Interviewer: The target is a bacterial DUF4315 family protein: MDDSKLNRLREELKAAKKKRDSWEAKVKDLERRYNEAEKVCVYGIFQAANMTPEQLAELIRSAASGIPRTPAFLQEADTEDDTYEEEENKE

The starting design is a 68-residue minibinder: SKKRFRRKVRKILRDFFAKAQEVVRKAEEAGETSPAGKERVRRQILLLWPEMPASLIRLDRASRAAAQ

The two are predicted to dock like this:
């Protein structure tokens, strides 16, 4: 029987599994880095939308509760959107 | 504009809570009011959560493209 072919295939399989494991580690690292970058982007978006730290904390608490309720600052301010036109930013 | 951007951000957030409240409403109609049922609802809401950051980032990207 040709044992050299079987041994070669074993070594190729082992090398391929090692490379697969390396790529899986890279995927996990990239996912972690992407999630952190996403958080930074979202917080910047909230700041650009003039959300206060108190409003952000309320949003997070409401979203994490077992029965989420729309935060009051989202409901009340929206009905009076036209009152925000004369903000200091005119761009 | 900044006012329009703020309004769209707020709409995305309200839409998320509206979807989450609909999940709760449907669970109540199905009689899922036990502690185990509430945990199932919470997990369903967690599956909705990734849509909110994605929508916000899409909005921000579109807003920047329009502003040049």
């Amino acid at each position: 029987m040709d044992d050299s072919k079987l041994n070669r295939l074993r070594e190729e399989l082992k090398a391929a599994k090692k490379k697969r494991d390396s790529w899986e580690a890279k995927v996990k690292d990239l996912e972690r880095r992407y999630n952190e970058a996403e958080k930074v982007c979202v917080y910047g978006i909230f700041q650009a939308a003039n959300m206060t730290p108190e409003q952000l904390a309320e949003l997070i608490r409401s979203a994490a509760s077992g029965i989420p309720r729309t935060p009051a600052f989202l409901q009340e301010a929206d009905t009076e959107d036209d009152t925000y036109e004369e903000e200091e930013n005119k761009e | 504009s900044k006012k329009r951007f703020r309004r769209k951000v707020r709409k995305i957030l309200r839409d998320f809570f509206a979807k989450a409240q609909e999940v709760v409403r449907k669970a109540e109609e199905a009689g899922e009011t036990s502690p185990a049922g509430k945990e199932r609802v919470r997990r369903q809401i967690l599956l909705l959560w990734p849509e909110m950051p994605a929508s916000l980032i899409r909005l921000d990207r579109a807003s920047r493209a329009a502003a040049q």

How does it sit?

Designer: Two binder helices lie against the target's helices and a loop around its Pro68. All structures and binding effects here are computed estimates, untested by experiment. Each trial makes replacements in the reference, the best binder so far.

Interviewer: Take L13M with P53L. Leu13 touches target Phe46, Leu59 and Leu74, and Pro53 meets target Glu38. How would affinity compare?

Designer: It is predicted to be lower. No reliable pose emerges, so contacts cannot say which replacement matters.

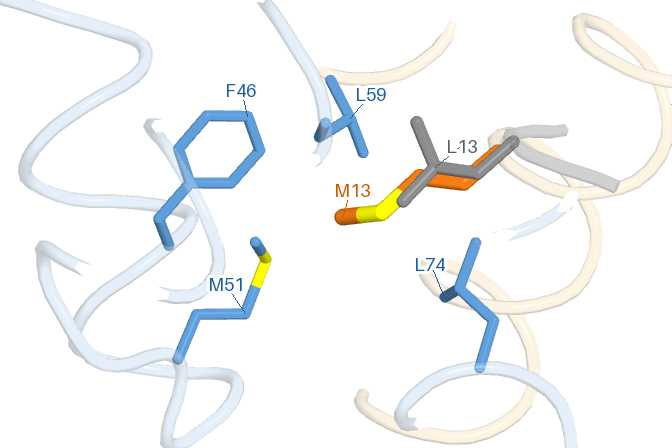
L13M beside target Phe46, Leu59 and Leu74, with the old side chain gray, the new orange and the target blue. Dashes in these pictures mark polar contacts in a single prediction; the description keeps to bonds found in a majority of the models.

Interviewer: Binder Phe17 nestles among target Leu59, Ser62, Ala63, Pro68 through Pro71, and Leu74. Does F17Q favour complex formation?

Designer: Formation is predicted to be strongly disfavoured, and the pose becomes uncertain. Polar glutamine probably cannot fill this largely nonpolar pocket as the broad ring does.

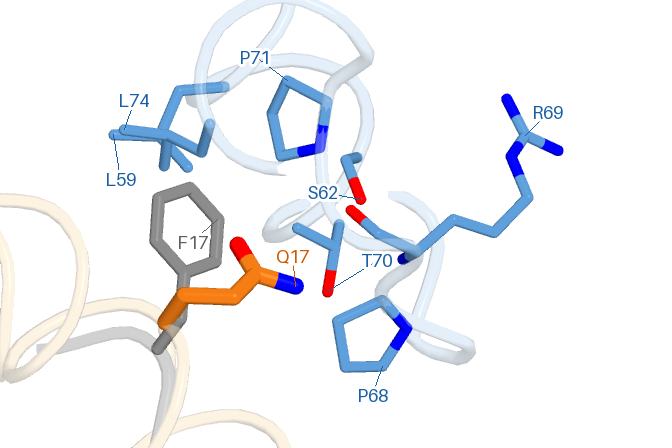
F17Q among target Leu59, Pro68, Pro71 and Leu74.

Interviewer: Binder Pro53 touches target Glu38, while Ala54 has no steady partner. Would P53G with A54K hold more firmly?

Designer: Yes, by prediction, and both enter the reference. Gly53 grazes target Val42 and Lys54 grazes target Glu38, while binder Phe16 and Val24 gain packing on target Ala63 and Pro68, respectively. Removing a rigid proline may let the helix settle, or lysine may attract the glutamate.

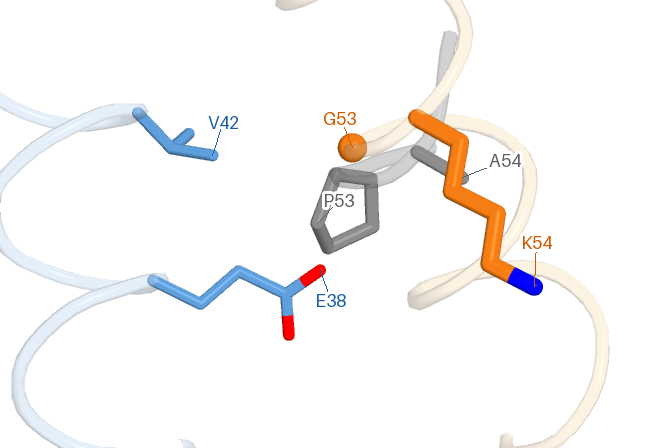
P53G and A54K near target Glu38 and Val42.

Interviewer: Binder Pro50 has no lasting target contact. Is P50K an upgrade?

Designer: A predicted upgrade, and it is kept. Lys50 finds no partner either, and binder Arg10 and Val24 lose packing on target Asp78 and Pro68, so contacts don't explain it. Lysine may simply suit the helix better.

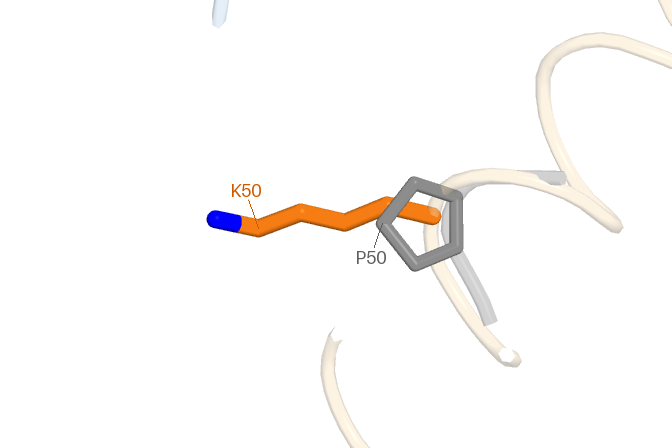
P50K, with no target residue close enough to draw.

Interviewer: Binder Arg14 touches target Leu74 and hydrogen-bonds to its backbone, while Trp49 rests on target Leu59 and Ala63. Does R14I with W49T gain or lose affinity?

Designer: It loses a great deal of predicted affinity. Ile14 keeps the packing without the bond, and Thr49 loses steady contact. Binder Gln21 gains a bond to target Thr70, and Val24 regains target Pro68, but these apparently cannot offset losing the ring, the backbone bond or both.

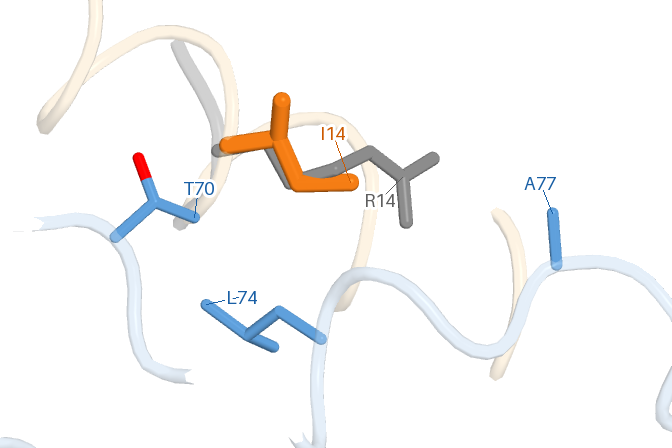
R14I near target Thr70, Leu74 and Ala77.

Interviewer: Binder Phe17 fills its pocket, and binder Leu56 lies against target Ile45 and Phe46. Does F17L with L56F reduce affinity?

Designer: Yes, computed affinity falls sharply, with no dependable pose. Leucine may underfill the pocket, though crowding at binder position 56 could also contribute.

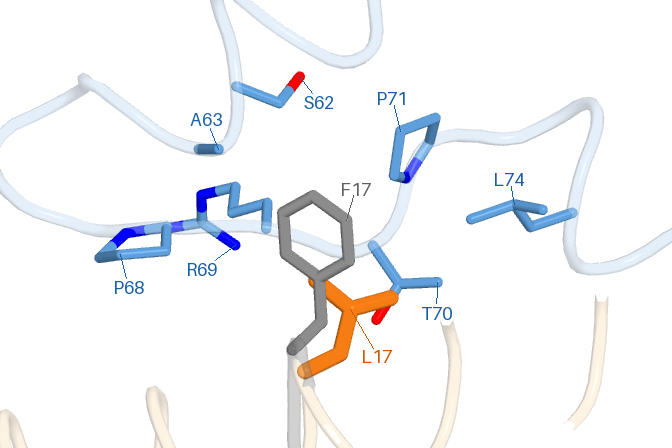
F17L, overlaid on the earlier pose, near target Ser62, Pro68 and Leu74.

Interviewer: Imagine K3R with R10K. Lys3 has no steady partner, while Arg10 touches target Leu74 and bonds to the backbones of target Phe73 and Leu74. How would affinity compare?

Designer: It is predicted to be comparable, so the reference stays. Lys10 keeps only the packing, and Arg3 brushes the target's acidic tail. Binder Arg6 and Gln21 gain contacts with target Asn50 and Thr70, perhaps compensating.

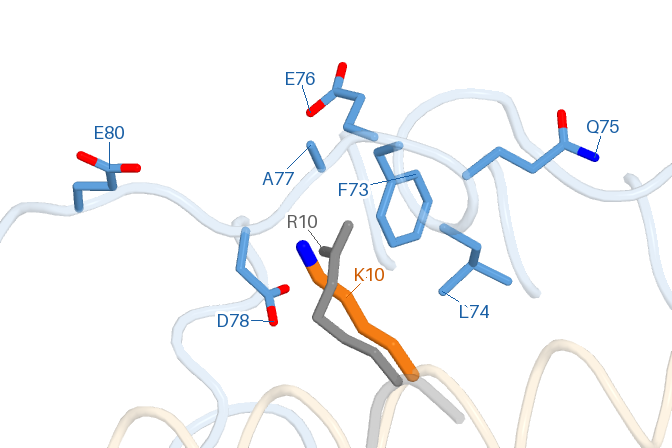
R10K beside target Phe73, Leu74 and Asp78.

Interviewer: Does K3Y, replacing that unengaged lysine, favour complex formation?

Designer: Modelled formation is essentially unaffected, so it is not adopted here. Tyr3 leans on target Glu80 and Thr83, but that packing apparently adds little.

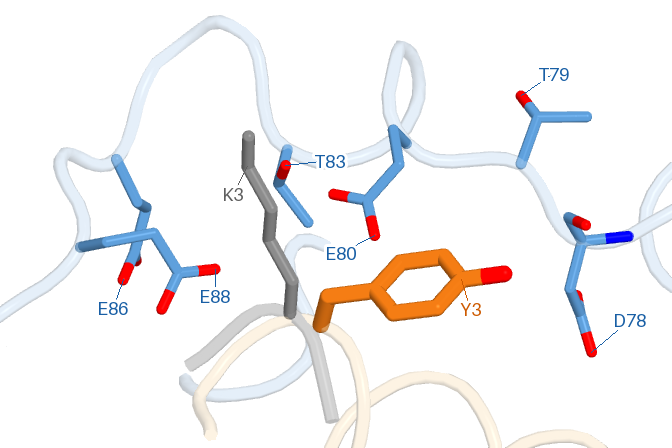
K3Y near target Glu80, Thr83 and Glu86.

Interviewer: Binder Arg14 and Gln21 bond to the target backbone at Leu74 and Pro68, respectively. Would R14F with Q21D hold more firmly?

Designer: No, far less firmly, by prediction. Phe14 touches target Thr70, Leu74 and Gln75, but both bonds vanish. Binder Arg10 also loses its bond to target Phe73, and Phe17 loses target Ala63. Extra packing, including from binder Arg6 and Met52, seems a poor substitute.

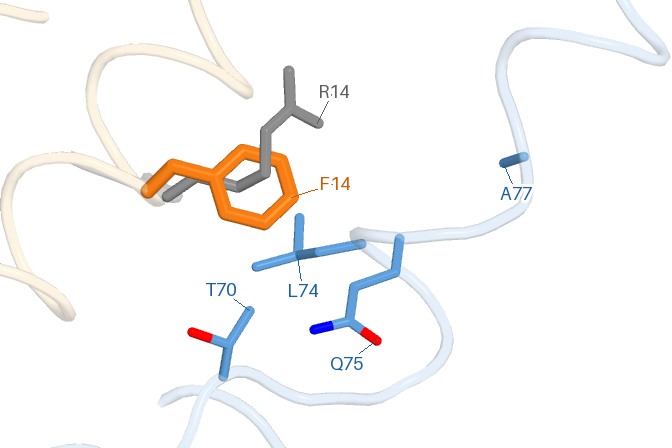
R14F beside target Thr70, Leu74 and Gln75.

Interviewer: Binder Val9 sits on target Ala49, and Leu13 on target Phe46, Leu59 and Leu74. Is V9A with L13I an upgrade?

Designer: No, a large predicted downgrade, without a trustworthy pose. Alanine may leave a gap, or isoleucine may fit differently; their effects cannot be separated.

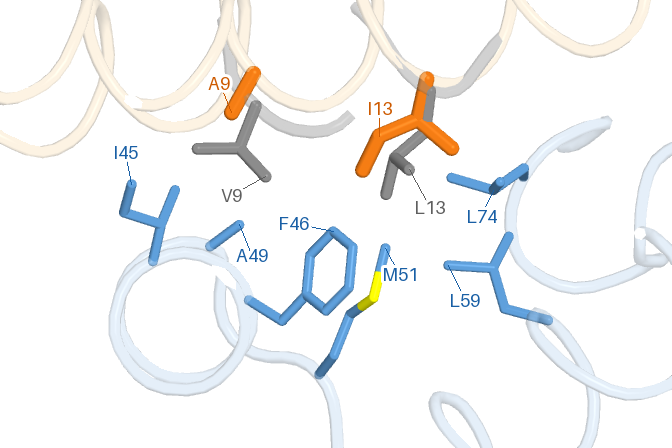
V9A and L13I near target Phe46, Ala49 and Leu59.

Interviewer: Neither binder Lys3 nor Leu46 steadily touches the target. Does K3Y with L46D gain or lose affinity?

Designer: It gains predicted affinity, and both are carried forward. Tyr3 touches target Asp82 and hydrogen-bonds to target Glu86. Asp46 has no steady target partner, but binder Arg42 now bonds to the target backbone at Ala63 and Ala64, and Gln21 to target Thr70. Since K3Y alone changes little, Asp46 probably helps, perhaps by orienting Arg42, and possibly together with the tyrosine.

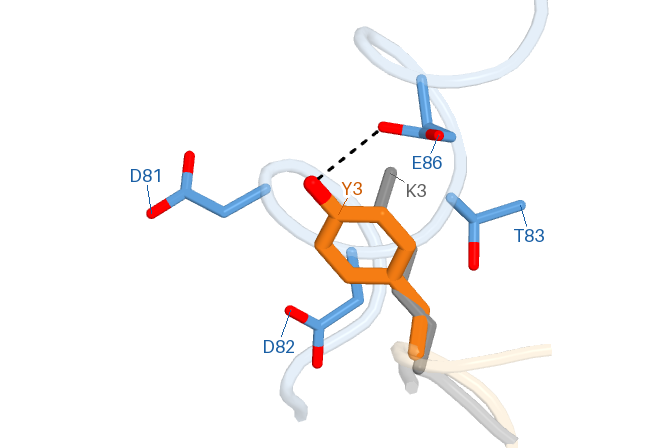
K3Y beside target Asp82 and Glu86.

Interviewer: Binder Phe5 covers target Ile45, Ala48 and Ala49, and Leu13 occupies its nonpolar patch. Does F5M with L13E reduce affinity?

Designer: Yes, computed affinity decreases. Met5 only skims target Ile45, while Glu13 keeps leucine's neighbours. Binder Arg10 loses a backbone bond to target Glu76, and Trp49 loses target Phe46. Lost ring packing and a charge in oily surroundings are both plausible causes.

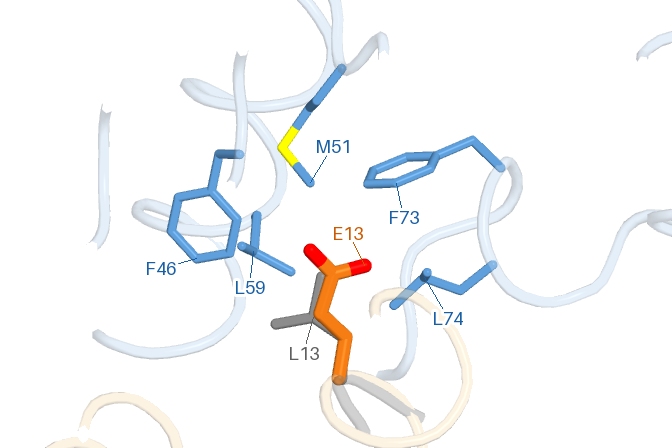
L13E among target Phe46, Leu59 and Leu74.

Interviewer: Consider Y3R with L13V. Tyr3 engages target Asp82 and Glu86, and Leu13 the same patch. How would affinity compare?

Designer: It is predicted to be roughly unchanged, and the reference stands. Arg3 grazes target Glu80 and Asp81, while Val13 keeps target Leu59 and Leu74 but not Phe46. Binder Phe5 and Gln21 also shed contacts. A smaller nonpolar residue seems tolerable in this pairing.

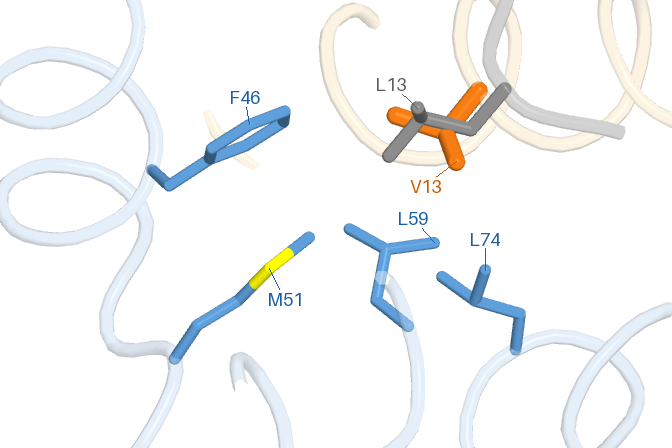
L13V near target Phe46, Leu59 and Leu74.

Interviewer: Binder Leu13 and Phe17 both touch target Leu59 and Leu74. Does L13W with F17L favour complex formation?

Designer: The prediction strongly disfavours it and leaves the pose unresolved. Losing the Phe17 ring may be enough, though tryptophan could also be too bulky.

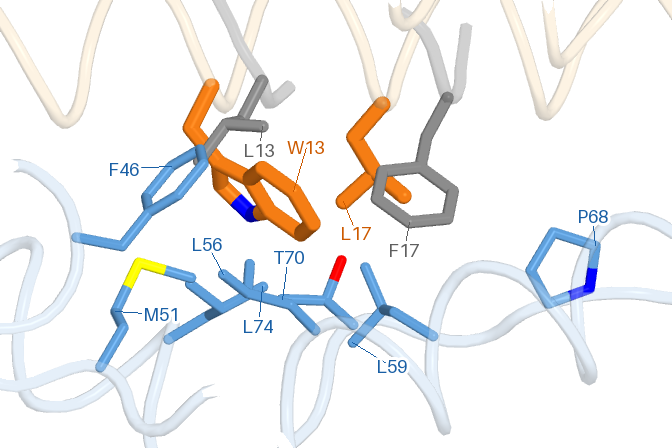
L13W and F17L near target Phe46, Leu59, Pro68 and Leu74.

Interviewer: Binder Gln21 bonds to target Thr70 and the backbone of target Pro68. Would Q21L hold more firmly?

Designer: It is expected to hold about as firmly, so glutamine stays. Leu21 brushes target Ile67 and Pro68, and binder Val24 takes over from binder Ile45 against that proline. Those hydrogen bonds appear dispensable.

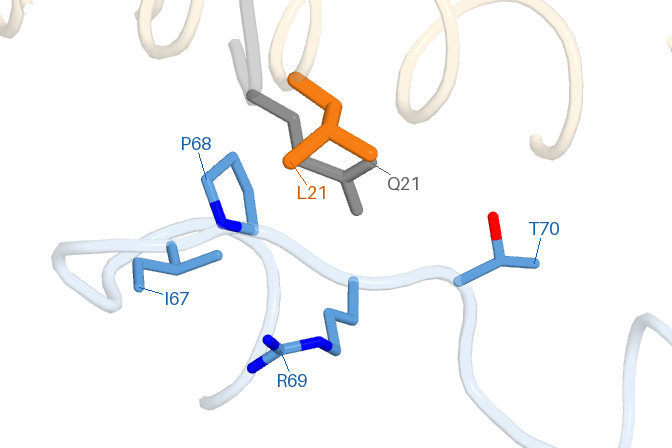
Q21L beside target Ile67, Pro68 and Thr70.

Interviewer: Binder Val9 meets target Ala49, and Ile57 rests on target Glu38, Cys41 and Val42. Is V9L with I57S an upgrade?

Designer: No, a steep predicted downgrade, with no convincing pose. Position 9 may need valine's particular size, or serine may give up useful nonpolar packing.

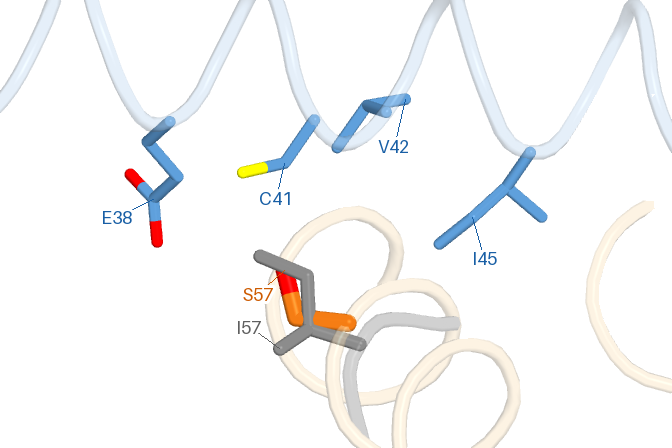
I57S, overlaid on the earlier pose, near target Glu38, Cys41 and Val42.

Interviewer: Which design comes out best?

Designer: The one carrying K3Y, L46D, P50K, P53G and A54K, which has a confidently modelled interface and is predicted to bind far better than the start: SKYRFRRKVRKILRDFFAKAQEVVRKAEEAGETSPAGKERVRRQIDLLWKEMGKSLIRLDRASRAAAQ

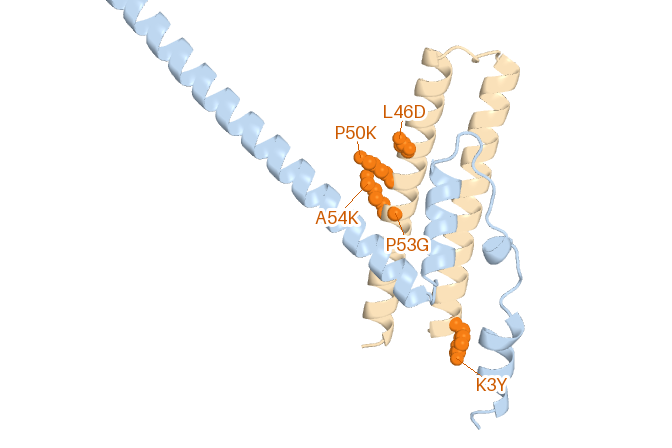
The final complex, with the target pale blue, the binder pale orange and changed side chains as orange spheres.

Interviewer: So what does this target want from a binder?

Designer: The predictions most clearly favour phenylalanine at binder position 17, against the target's Pro68 loop. Around it they favour nonpolar packing from binder Phe5, Val9, Trp49, Leu56 and Ile57, with leucine or perhaps valine at 13, plus Arg14 bonding to the target backbone, though that evidence comes from paired replacements. Binder positions 3, 10 and 21 look more forgiving.

They also favour a second helix without its prolines and with aspartate at 46, although those sites scarcely touch the target. The changes to avoid are those that strip away interface rings or Arg14, resize Val9, or put charged or polar side chains against the target's nonpolar patches.